The target is an MmcQ-like protein: MNKHTVTEYLLKKPYTSVSQPFGEGVDVFKVKDKMFATFSLGSGKEKGTNGKMAGHYCINLKCEPNEALALRDIFDAVIPGYHMNKKLWNTVILDGSMPQGEIERMIDNSYLLVVSKMTKKDREIISIQL

The starting antibody Fv, numbered sequentially along each chain, is: VH: QVQLQESGPGLVKPSETLSLTCTVSGFPNNKRSVHWVRQAPGKGLEWLGVINYKGLTLYNTPFTSRLTISVDTSKNQFSLKLSSVTAADTAVYYCARAEYQLLLHWGQGTLVTVSS VL: EIVLTQSPDFQSVTPKEKVTITCRASQSVANLLHWYQQKPDQSPKLLIKHASHLESGIPSRFSGSGSGTDFTLTINSLEAEDAATYYCQQDLGVEWTFGQGTKLEIK

Computed backbone of the complex, before any changes:
């Protein structure tokens, strides 16, 4: 998967917008006004990541805490969320080791987890477009 | 390839109900929403509303008292009823199938004229 | 309601010219702004999605830019078949809206 295909997959989610509130280099994806993903190219200067992000696009995704721990155990490319709450977020390193379907599943889960915490009105509006 | 076709009477009398059907064919996906959009002669596009495969609807506010959108998933048919019509409802009516909130597949449109 | 205002309403253009059409939203729609082309007696066709992403099968002479409230559709080298009416459309709001349209005619 590349930058274009990941960005397209993210933008297909209903009511999803993208912006760069942290400056160039980090794309933030929100459903309505709630963040569910970030997307950036690793520089190699990411502290506490053993250089794993260097030269790779990385996506931060929200995840249930127990599943987040399990995914980190299963996949070397899944690490604790970089610049995110490490209990609630994973960083997925797009180094070619992750199956595309698993990346898409993790995106879907992050989106749906964020939506599940919204008001009943917002959940109903979003569900019309699912 | 998904195709949409609008059908219904081309002429409707004032105060009566405009009734249209949109038939979806090709590779129909009953899990996609269908939108209705109209265009008065010489004017721009006006969004009327949307229905999803579960029958949930959302209508443009000015039309909430007059507009009914429905679906028959067994026939891949979507219906629009607009009650109490006036000459201002004269327009080409389109149905369009959305994929991820993008109106990718449009019908050819059908002109409905409201006149006595 | 989110109002989209296009400029110009009408433009007479010469083939090979660069054409720019603008769309201004009454409030931010982020990147949830799409462009449609409608040729005479035809249904609308999606050109640009999410402000700047070219839809599959659309010629590369078409491009889009902008975010928030100010958006631009550009045709870099106009061709005769580009004579049409162009609409911007937003889907951030609960109710979707279109701009009033910009008609391009060939000189």
């Amino acid at each position: 998967m590349n930058k274009h295909t990941v960005t397209e997959y993210l933008l297909k989610k209903p009511y999803t917008s993208v912006s760069q509130p942290f400056g160039e280099g980090v794309d933030v994806f929100k459903v309505k006004d709630k963040m569910f993903a970030t997307f950036s190219l690793g520089s190699g200067k990411e502290k506490g990541t053993n250089g794993k992000m260097a030269g790779h696009y990385c996506i931060n995704l929200k995840c249930e805490p127990n599943e987040a721990l399990a995914l980190r155990d299963i996949f070397d490319a899944v690490i604790p969320g970089y610049h995110m709450n490490k209990k609630l977020w994973n960083t997925v390193i797009l180094d070619g080791s992750m199956p595309q379907g698993e990346i898409e599943r993790m995106i879907d889960n992050s989106y749906l987890l964020v939506v599940s915490k919204m008001t009943k009105k917002d959940r109903e509006i979003i569900s019309i477009q699912l | 390839q998904v195709q949409l076709q609008e059908s219904g009477p081309g002429l409707v009398k004032p105060s009566e109900t405009l009734s249209l059907t949109c038939t979806v064919s090709g590779f129909p996906n009953n899990k996609r929403s269908v939108h209705w959009v109209r265009q008065a002669p010489g004017k721009g596009l006006e969004w009327l509303g949307v229905i999803n495969y579960k029958g949930l609807t959302l209508y443009n506010t000015p039309f909430t008292s007059r507009l009914t959108i429905s679906v028959d998933t067994s026939k891949n048919q979507f219906s629009l009823k607009l009650s109490s019509v006036t000459a201002a409802d004269t327009a080409v009516y389109y149905c369009a199938r959305a994929e991820y909130q993008l109106l990718l597949h449009w019908g050819q449109g059908t002109l409905v004229t409201v006149s006595s | 309601e989110i109002v989209l205002t296009q400029s110009p309403d009408f433009q007479s253009v010469t083939p090979k010219e660069k054409v720019t059409i603008t769309c201004r939203a009454s409030q931010s729609v982020a990147n949830l702004l799409h462009w449609y082309q409608q040729k005479p007696d035809q249904s609308p066709k999606l050109l640009i999605k999410h402000a700047s992403h070219l839809e599959s099968g659309i010629p590369s002479r078409f491009s889009g830019s902008g975010s928030g409230t100010d958006f631009t559709l550009t045709i870099n080298s106009l061709e005769a078949e580009d004579a049409a009416t162009y609409y911007c459309q937003q889907d951030l709001g609960v109710e979707w809206t279109f701009g009033q349209g910009t008609k391009l005619e060939i000189k």

All structures and outcomes here are computed predictions, and none has been measured.

## Candidate 1

What impact does heavy-chain Y100H with light-chain A30K, L32W and D91E have on binding strength?

Predicted strength decreases sharply, so the starting design remains the incumbent, the best so far. Light-chain L32 lies against target Y15 and T16, where tryptophan may be too bulky. The candidate has no reliable modelled placement, however, and any of its substitutions could be responsible.

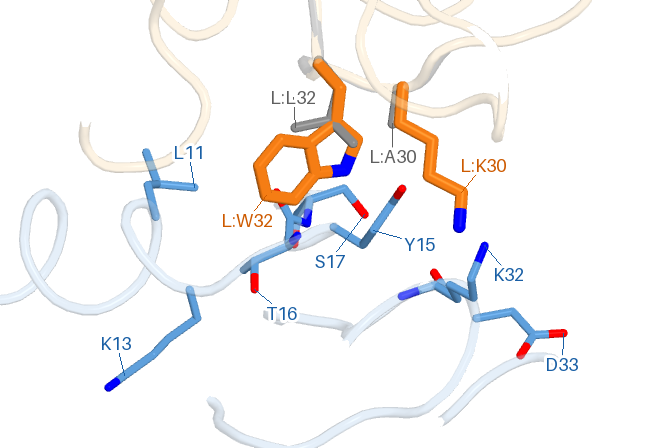
Light-chain L32W and A30K are overlaid on the incumbent's pose near target Y15, T16 and S17, with old side chains gray, new ones orange and target residues blue. Each close-up shows one of several predicted models, with close polar atoms joined by dashes; some don't hold up in repeat predictions, and the text doesn't count them.

## Candidate 2

Are heavy-chain V50Y and Y100L with light-chain N31Y and H53N likely to strengthen binding?

No, they are predicted to weaken it greatly. In the incumbent, heavy-chain V50 meets target I128, and light-chain N31 hydrogen-bonds to the backbone of target V18. Tyrosines might crowd both spots, though the new contacts are uncertain.

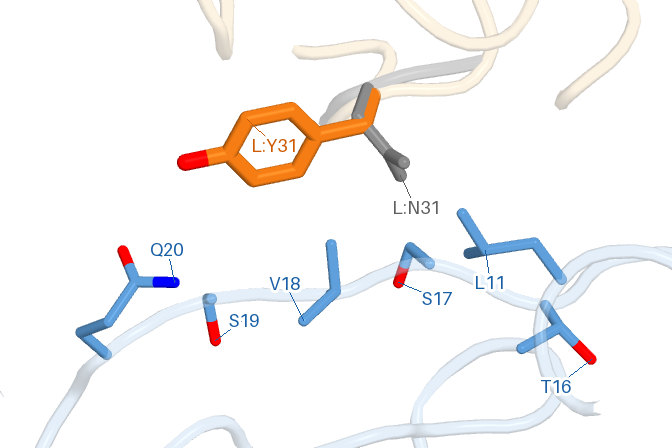
Light-chain N31Y is overlaid on the incumbent's pose near target S17 and V18.

## Candidate 3

With heavy-chain L56G and light-chain L32Y, D91R and W96M, is binding tightened or loosened?

Much loosened, by the look of the prediction, which settles on no clear pose. Glycine removes the heavy-chain L56 side chain that rests on target I128, while the larger tyrosine and arginine may crowd target Y15.

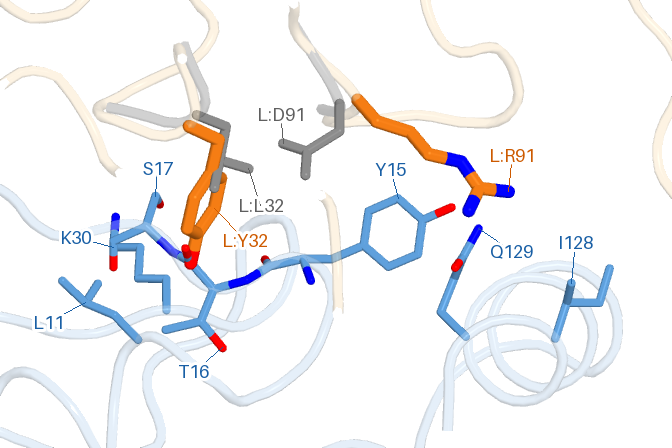
Light-chain L32Y and D91R are overlaid on the incumbent's pose near target Y15 and T16.

## Candidate 4

How do heavy-chain L58D and light-chain L92G affect binding strength?

Predicted strength decreases. Heavy-chain L58 sits against target I128, and light-chain L92 grazes target Y15. Aspartate is plausibly a poor partner for nonpolar isoleucine, but there is no dependable pose to confirm this.

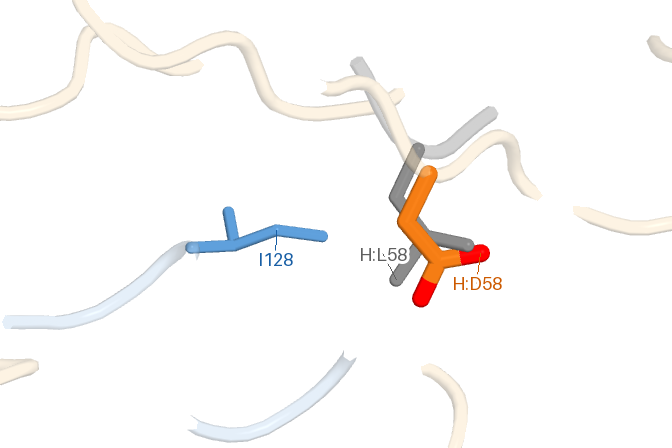
Heavy-chain L58D appears beside target I128.

## Candidate 5

Are heavy-chain H35Y and Q101D likely to strengthen binding?

No, far weaker binding is expected. Heavy-chain Q101 contacts target P14, Y15 and Q129 and hydrogen-bonds to the Y15 backbone, whereas heavy-chain H35 only brushes Q129. The new arrangement is unresolved, but a shorter, charged aspartate may fail to keep that bond.

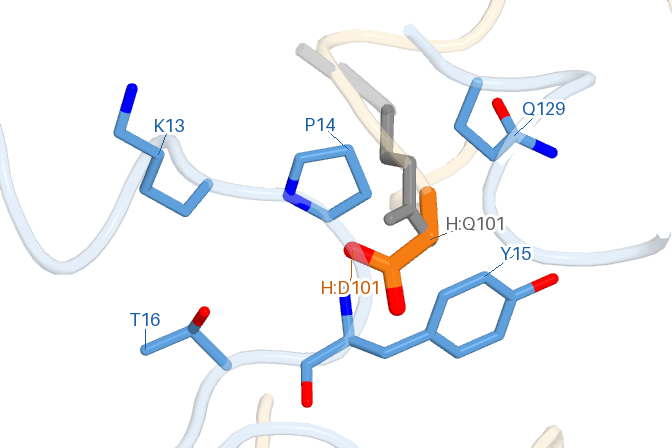
Heavy-chain Q101D appears with target P14, Y15 and Q129.

## Candidate 6

With heavy-chain E99D and Y100D, is binding tightened or loosened?

Greatly loosened, as modelled. Heavy-chain E99 has no consistent target contact, and heavy-chain Y100 leans on target K12. Aspartate might seem a natural partner for lysine, yet no reliable pose emerges, and the contacts leave the loss unexplained.

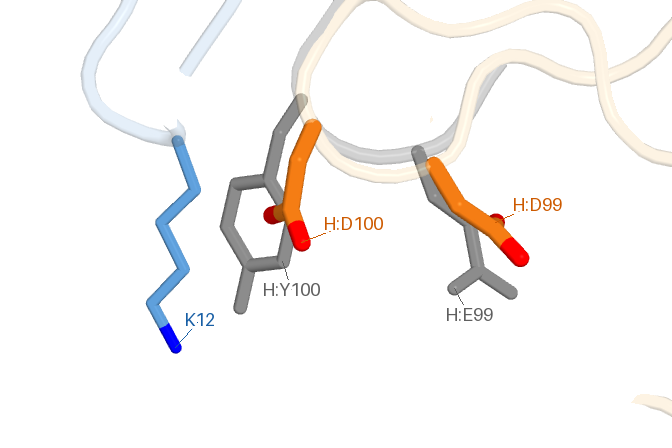
Heavy-chain Y100D and E99D appear near target K12.

## Candidate 7

What do heavy-chain L58Y and Y100L with light-chain N31F and H53G do to binding strength?

Computed strength decreases, and the placement is uncertain. Phenylalanine's side chain cannot hydrogen-bond, so losing the link between light-chain N31 and target V18 is one possible cause among several.

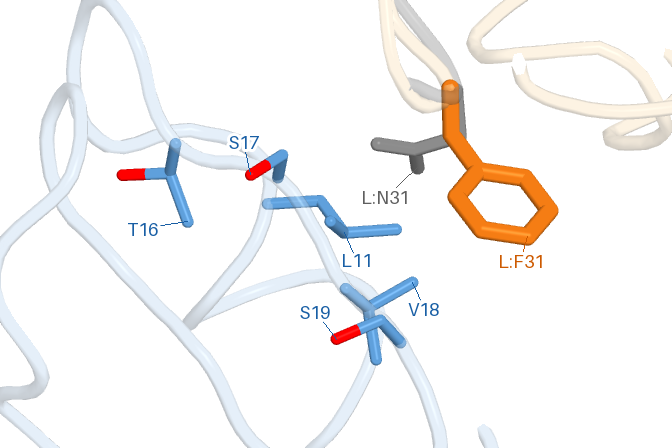
Light-chain N31F is overlaid on the incumbent's pose near target S17 and V18.

## Candidate 8

Are light-chain H53F and V94E likely to strengthen binding?

Yes, the prediction is stronger, and both pass into the new incumbent. Where light-chain H53 only grazes target L11, phenylalanine covers target H4, T7, E8 and L11. Light-chain E94 keeps valine's contact with target I125 and adds a salt bridge to target K121. Broader packing, charge pairing or both may account for the gain.

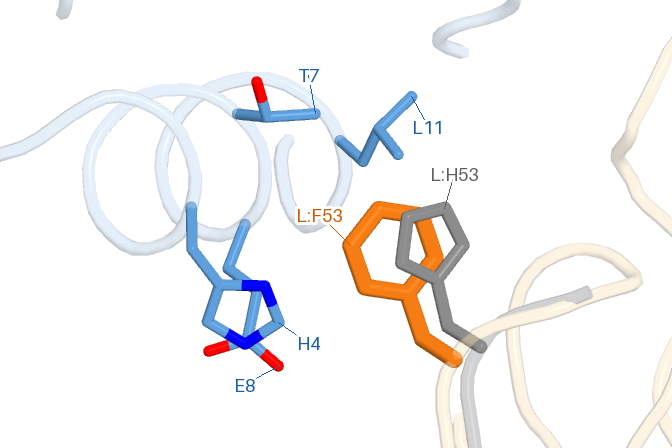
Light-chain H53F appears with target H4, T7, E8 and L11.

## Candidate 9

With heavy-chain T57L and Y100S, is binding tightened or loosened?

Tightened, according to the prediction, and both are carried forward. Local contacts hardly change: leucine still just brushes target I128, and serine still meets target K12.

Elsewhere, heavy-chain S33 and N52 gain hydrogen bonds to target Q129 and the I128 backbone, respectively. Heavy-chain L56 loses its packing against I128, and light-chain F53 its packing against target H4 and E8. The interface may be resettling, with neither substitution separately creditable.

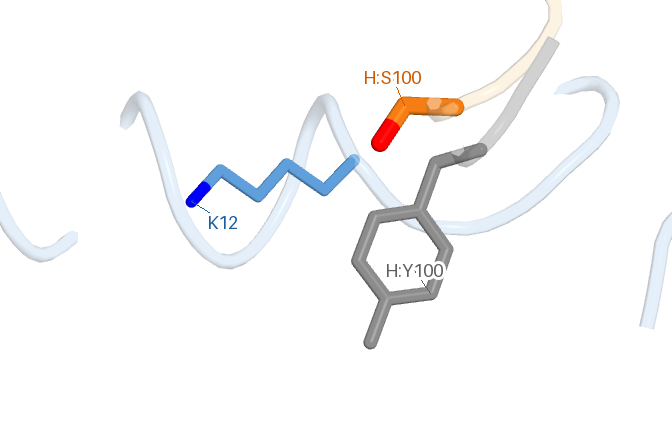
Heavy-chain Y100S appears beside target K12.

## Candidate 10

What impact do heavy-chain Q101R and light-chain G93S have on binding strength?

Predicted strength falls steeply, with no trustworthy pose. Arginine may not reproduce glutamine's fit against target P14 and its bond to the Y15 backbone. Light-chain G93 also skims Y15, so serine could contribute.

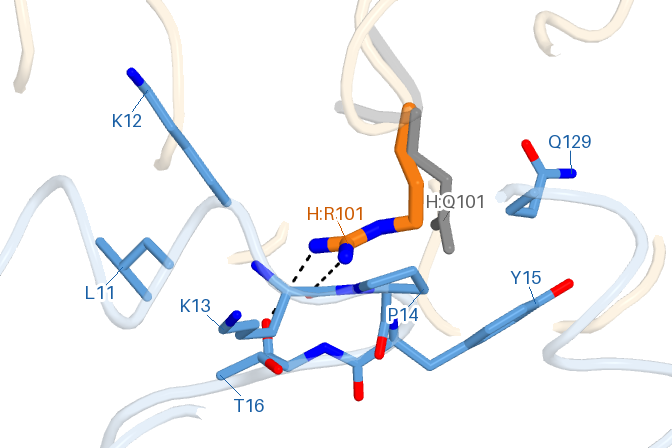
Heavy-chain Q101R appears with target P14, Y15 and Q129.

## Candidate 11

Are heavy-chain H35Q, L56H and Q101I with light-chain H50W likely to strengthen binding?

No, they are expected to weaken it greatly. Heavy-chain I101 still meets target P14 and Q129 but loses both the packing and the hydrogen bond at Y15, a likely cost. Heavy-chain H56 also touches target S127 more lightly than leucine does. Light-chain W50 extends its contacts beyond target L11 to E8 and K12, without rescuing the candidate.

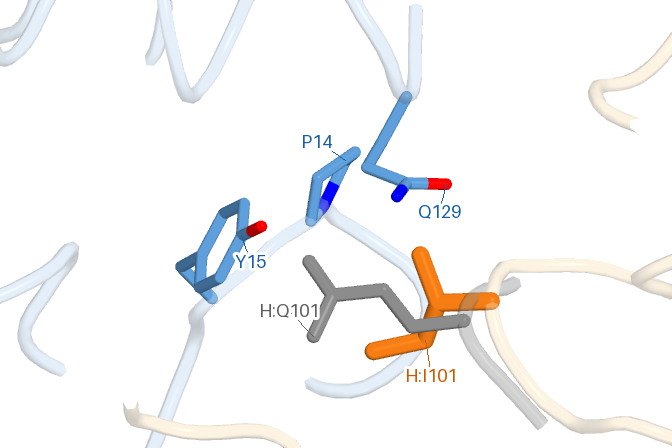
Heavy-chain Q101I appears with target P14, Y15 and Q129.

## Candidate 12

With heavy-chain N52Q and light-chain L92W, is binding tightened or loosened?

Loosened, as computed. Heavy-chain Q52 stays against target I128 but loses the hydrogen bond to its backbone, perhaps through extra length. Light-chain W92 gives up leucine's backbone hydrogen bond to target K32 and makes only glancing contacts.

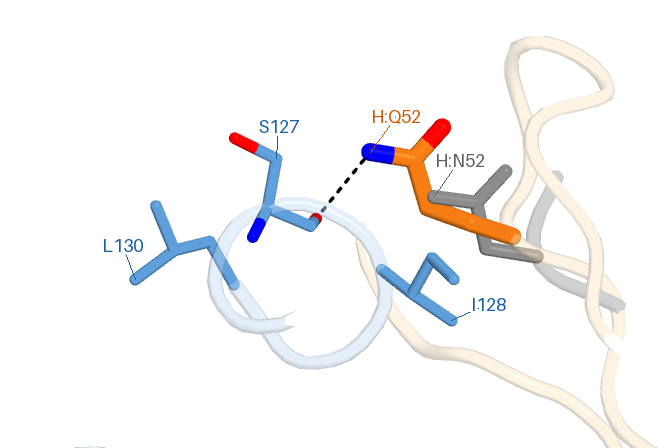
Heavy-chain N52Q appears near target S127 and I128.

## Candidate 13

How does heavy-chain N52G with light-chain L32H, F53V and D91W affect binding strength?

Modelled strength decreases sharply. Heavy-chain G52 has no side chain to offer target I128, light-chain V53 offers less surface to target T7 and L11, and the other two substitutions may disturb packing around target Y15. Without a clear pose, these remain inferences.

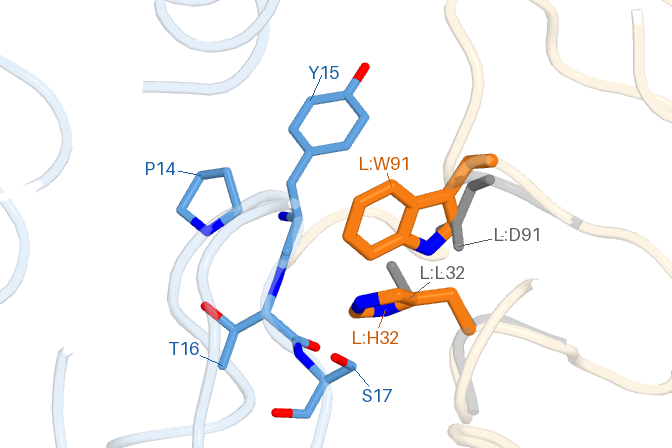
Light-chain L32H and D91W are overlaid on the incumbent's pose near target Y15, T16 and S17.

## Candidate 14

Are heavy-chain L57W and light-chain N31Y likely to strengthen binding?

No, predicted binding is far weaker and its geometry uncertain. Heavy-chain L57 scarcely reaches target I128, while light-chain N31 contacts target S17 and bonds to the V18 backbone. As in candidates 2 and 7, an aromatic replacement for this asparagine accompanies a loss, suggesting that the site prefers a small polar group.

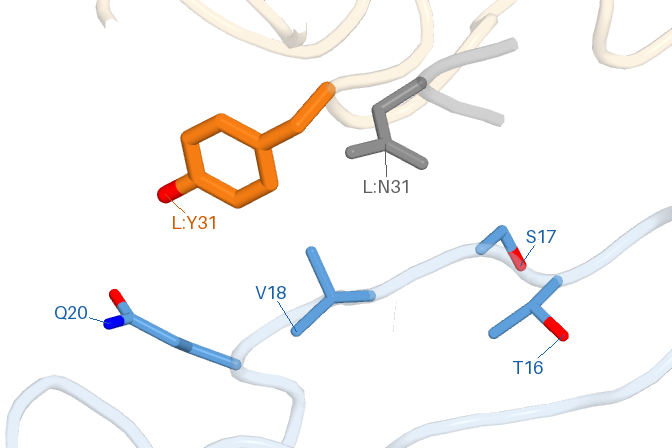
Light-chain N31Y appears near target S17 and V18.

## Candidate 15

With heavy-chain Q101S and light-chain L92F, is binding tightened or loosened?

Much loosened, the prediction suggests. Heavy-chain S101 keeps target Q129 but seems too short to reach P14 or bond to Y15. Light-chain F92 loses the backbone bond to target K32 and merely skims Y15, K32 and D33.

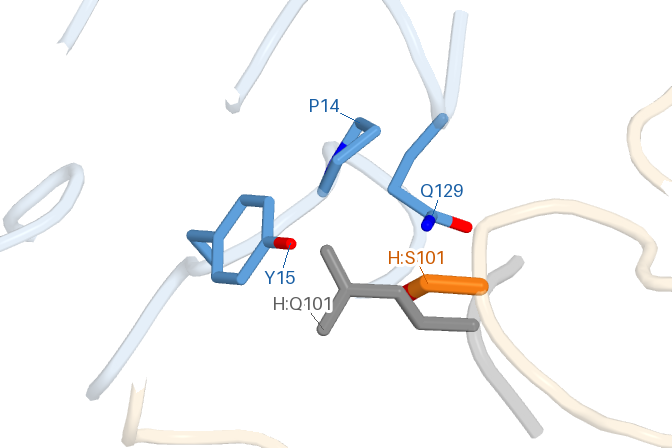
Heavy-chain Q101S appears with target P14, Y15 and Q129.

## Candidate 16

What does heavy-chain L57T with light-chain D91T, L92Y and E94D do to binding strength?

Predicted strength increases, making this the incumbent. Light-chain Y92 trades the backbone bond to target K32 for packing and a hydrogen bond with target D33, plausibly through the hydroxyl that phenylalanine lacks. Light-chain D94 keeps its contacts with target K121 and I125 and adds a salt bridge to K32, despite lying near like-charged target D122. Both threonines, like their predecessors, make only faint contact.

Light-chain G93 and W96 gain hydrogen bonds to target Y15, while heavy-chain N52 loses its bond to target I128 and heavy-chain Q101 its packing with target Q129. The gain belongs to the combination.

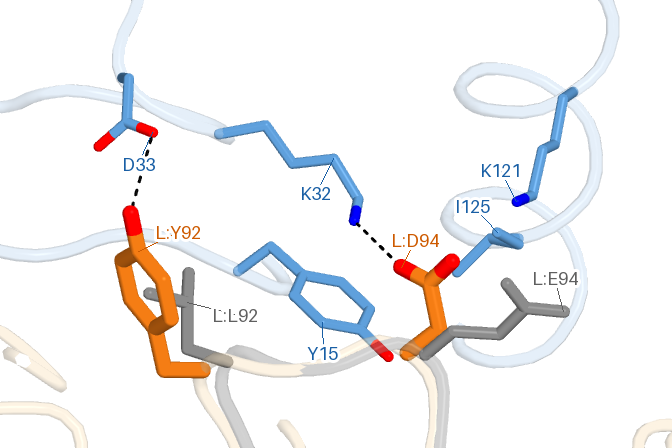
Light-chain E94D and L92Y appear with target K32, D33, K121 and I125.

## The best design and what the target favors

Candidate 16 is the best overall, with predicted binding far stronger than the start. It carries heavy-chain Y100S and light-chain H53F, D91T, L92Y and V94D.

Its sequence is: VH: QVQLQESGPGLVKPSETLSLTCTVSGFPNNKRSVHWVRQAPGKGLEWLGVINYKGLTLYNTPFTSRLTISVDTSKNQFSLKLSSVTAADTAVYYCARAESQLLLHWGQGTLVTVSS VL: EIVLTQSPDFQSVTPKEKVTITCRASQSVANLLHWYQQKPDQSPKLLIKHASFLESGIPSRFSGSGSGTDFTLTINSLEAEDAATYYCQQTYGDEWTFGQGTKLEIK

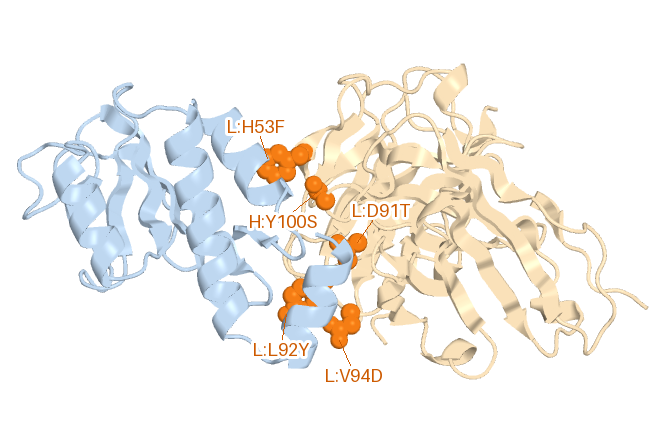
The final complex shows the target in pale blue, the binder in pale orange and the side chains that differ from the start as orange spheres.

The predictions favor amides that bond to the target's backbone: heavy-chain Q101 at Y15, light-chain N31 at V18, and heavy-chain N52, now at S127. They favor nonpolar packing from light-chain L32 along target Y15 to S17, light-chain F53 on target T7 and L11, and heavy-chain V50 on target I128. Preferred polar partners include light-chain Y92 for target D33, an acid at light-chain 94 for target K121 and K32, and small heavy-chain S100 beside target K12.

They disfavor replacing heavy-chain Q101, placing aromatic rings at light-chain 31 or 32, and enlarging light-chain 91. Because every candidate combines substitutions, each of these preferences is an inference.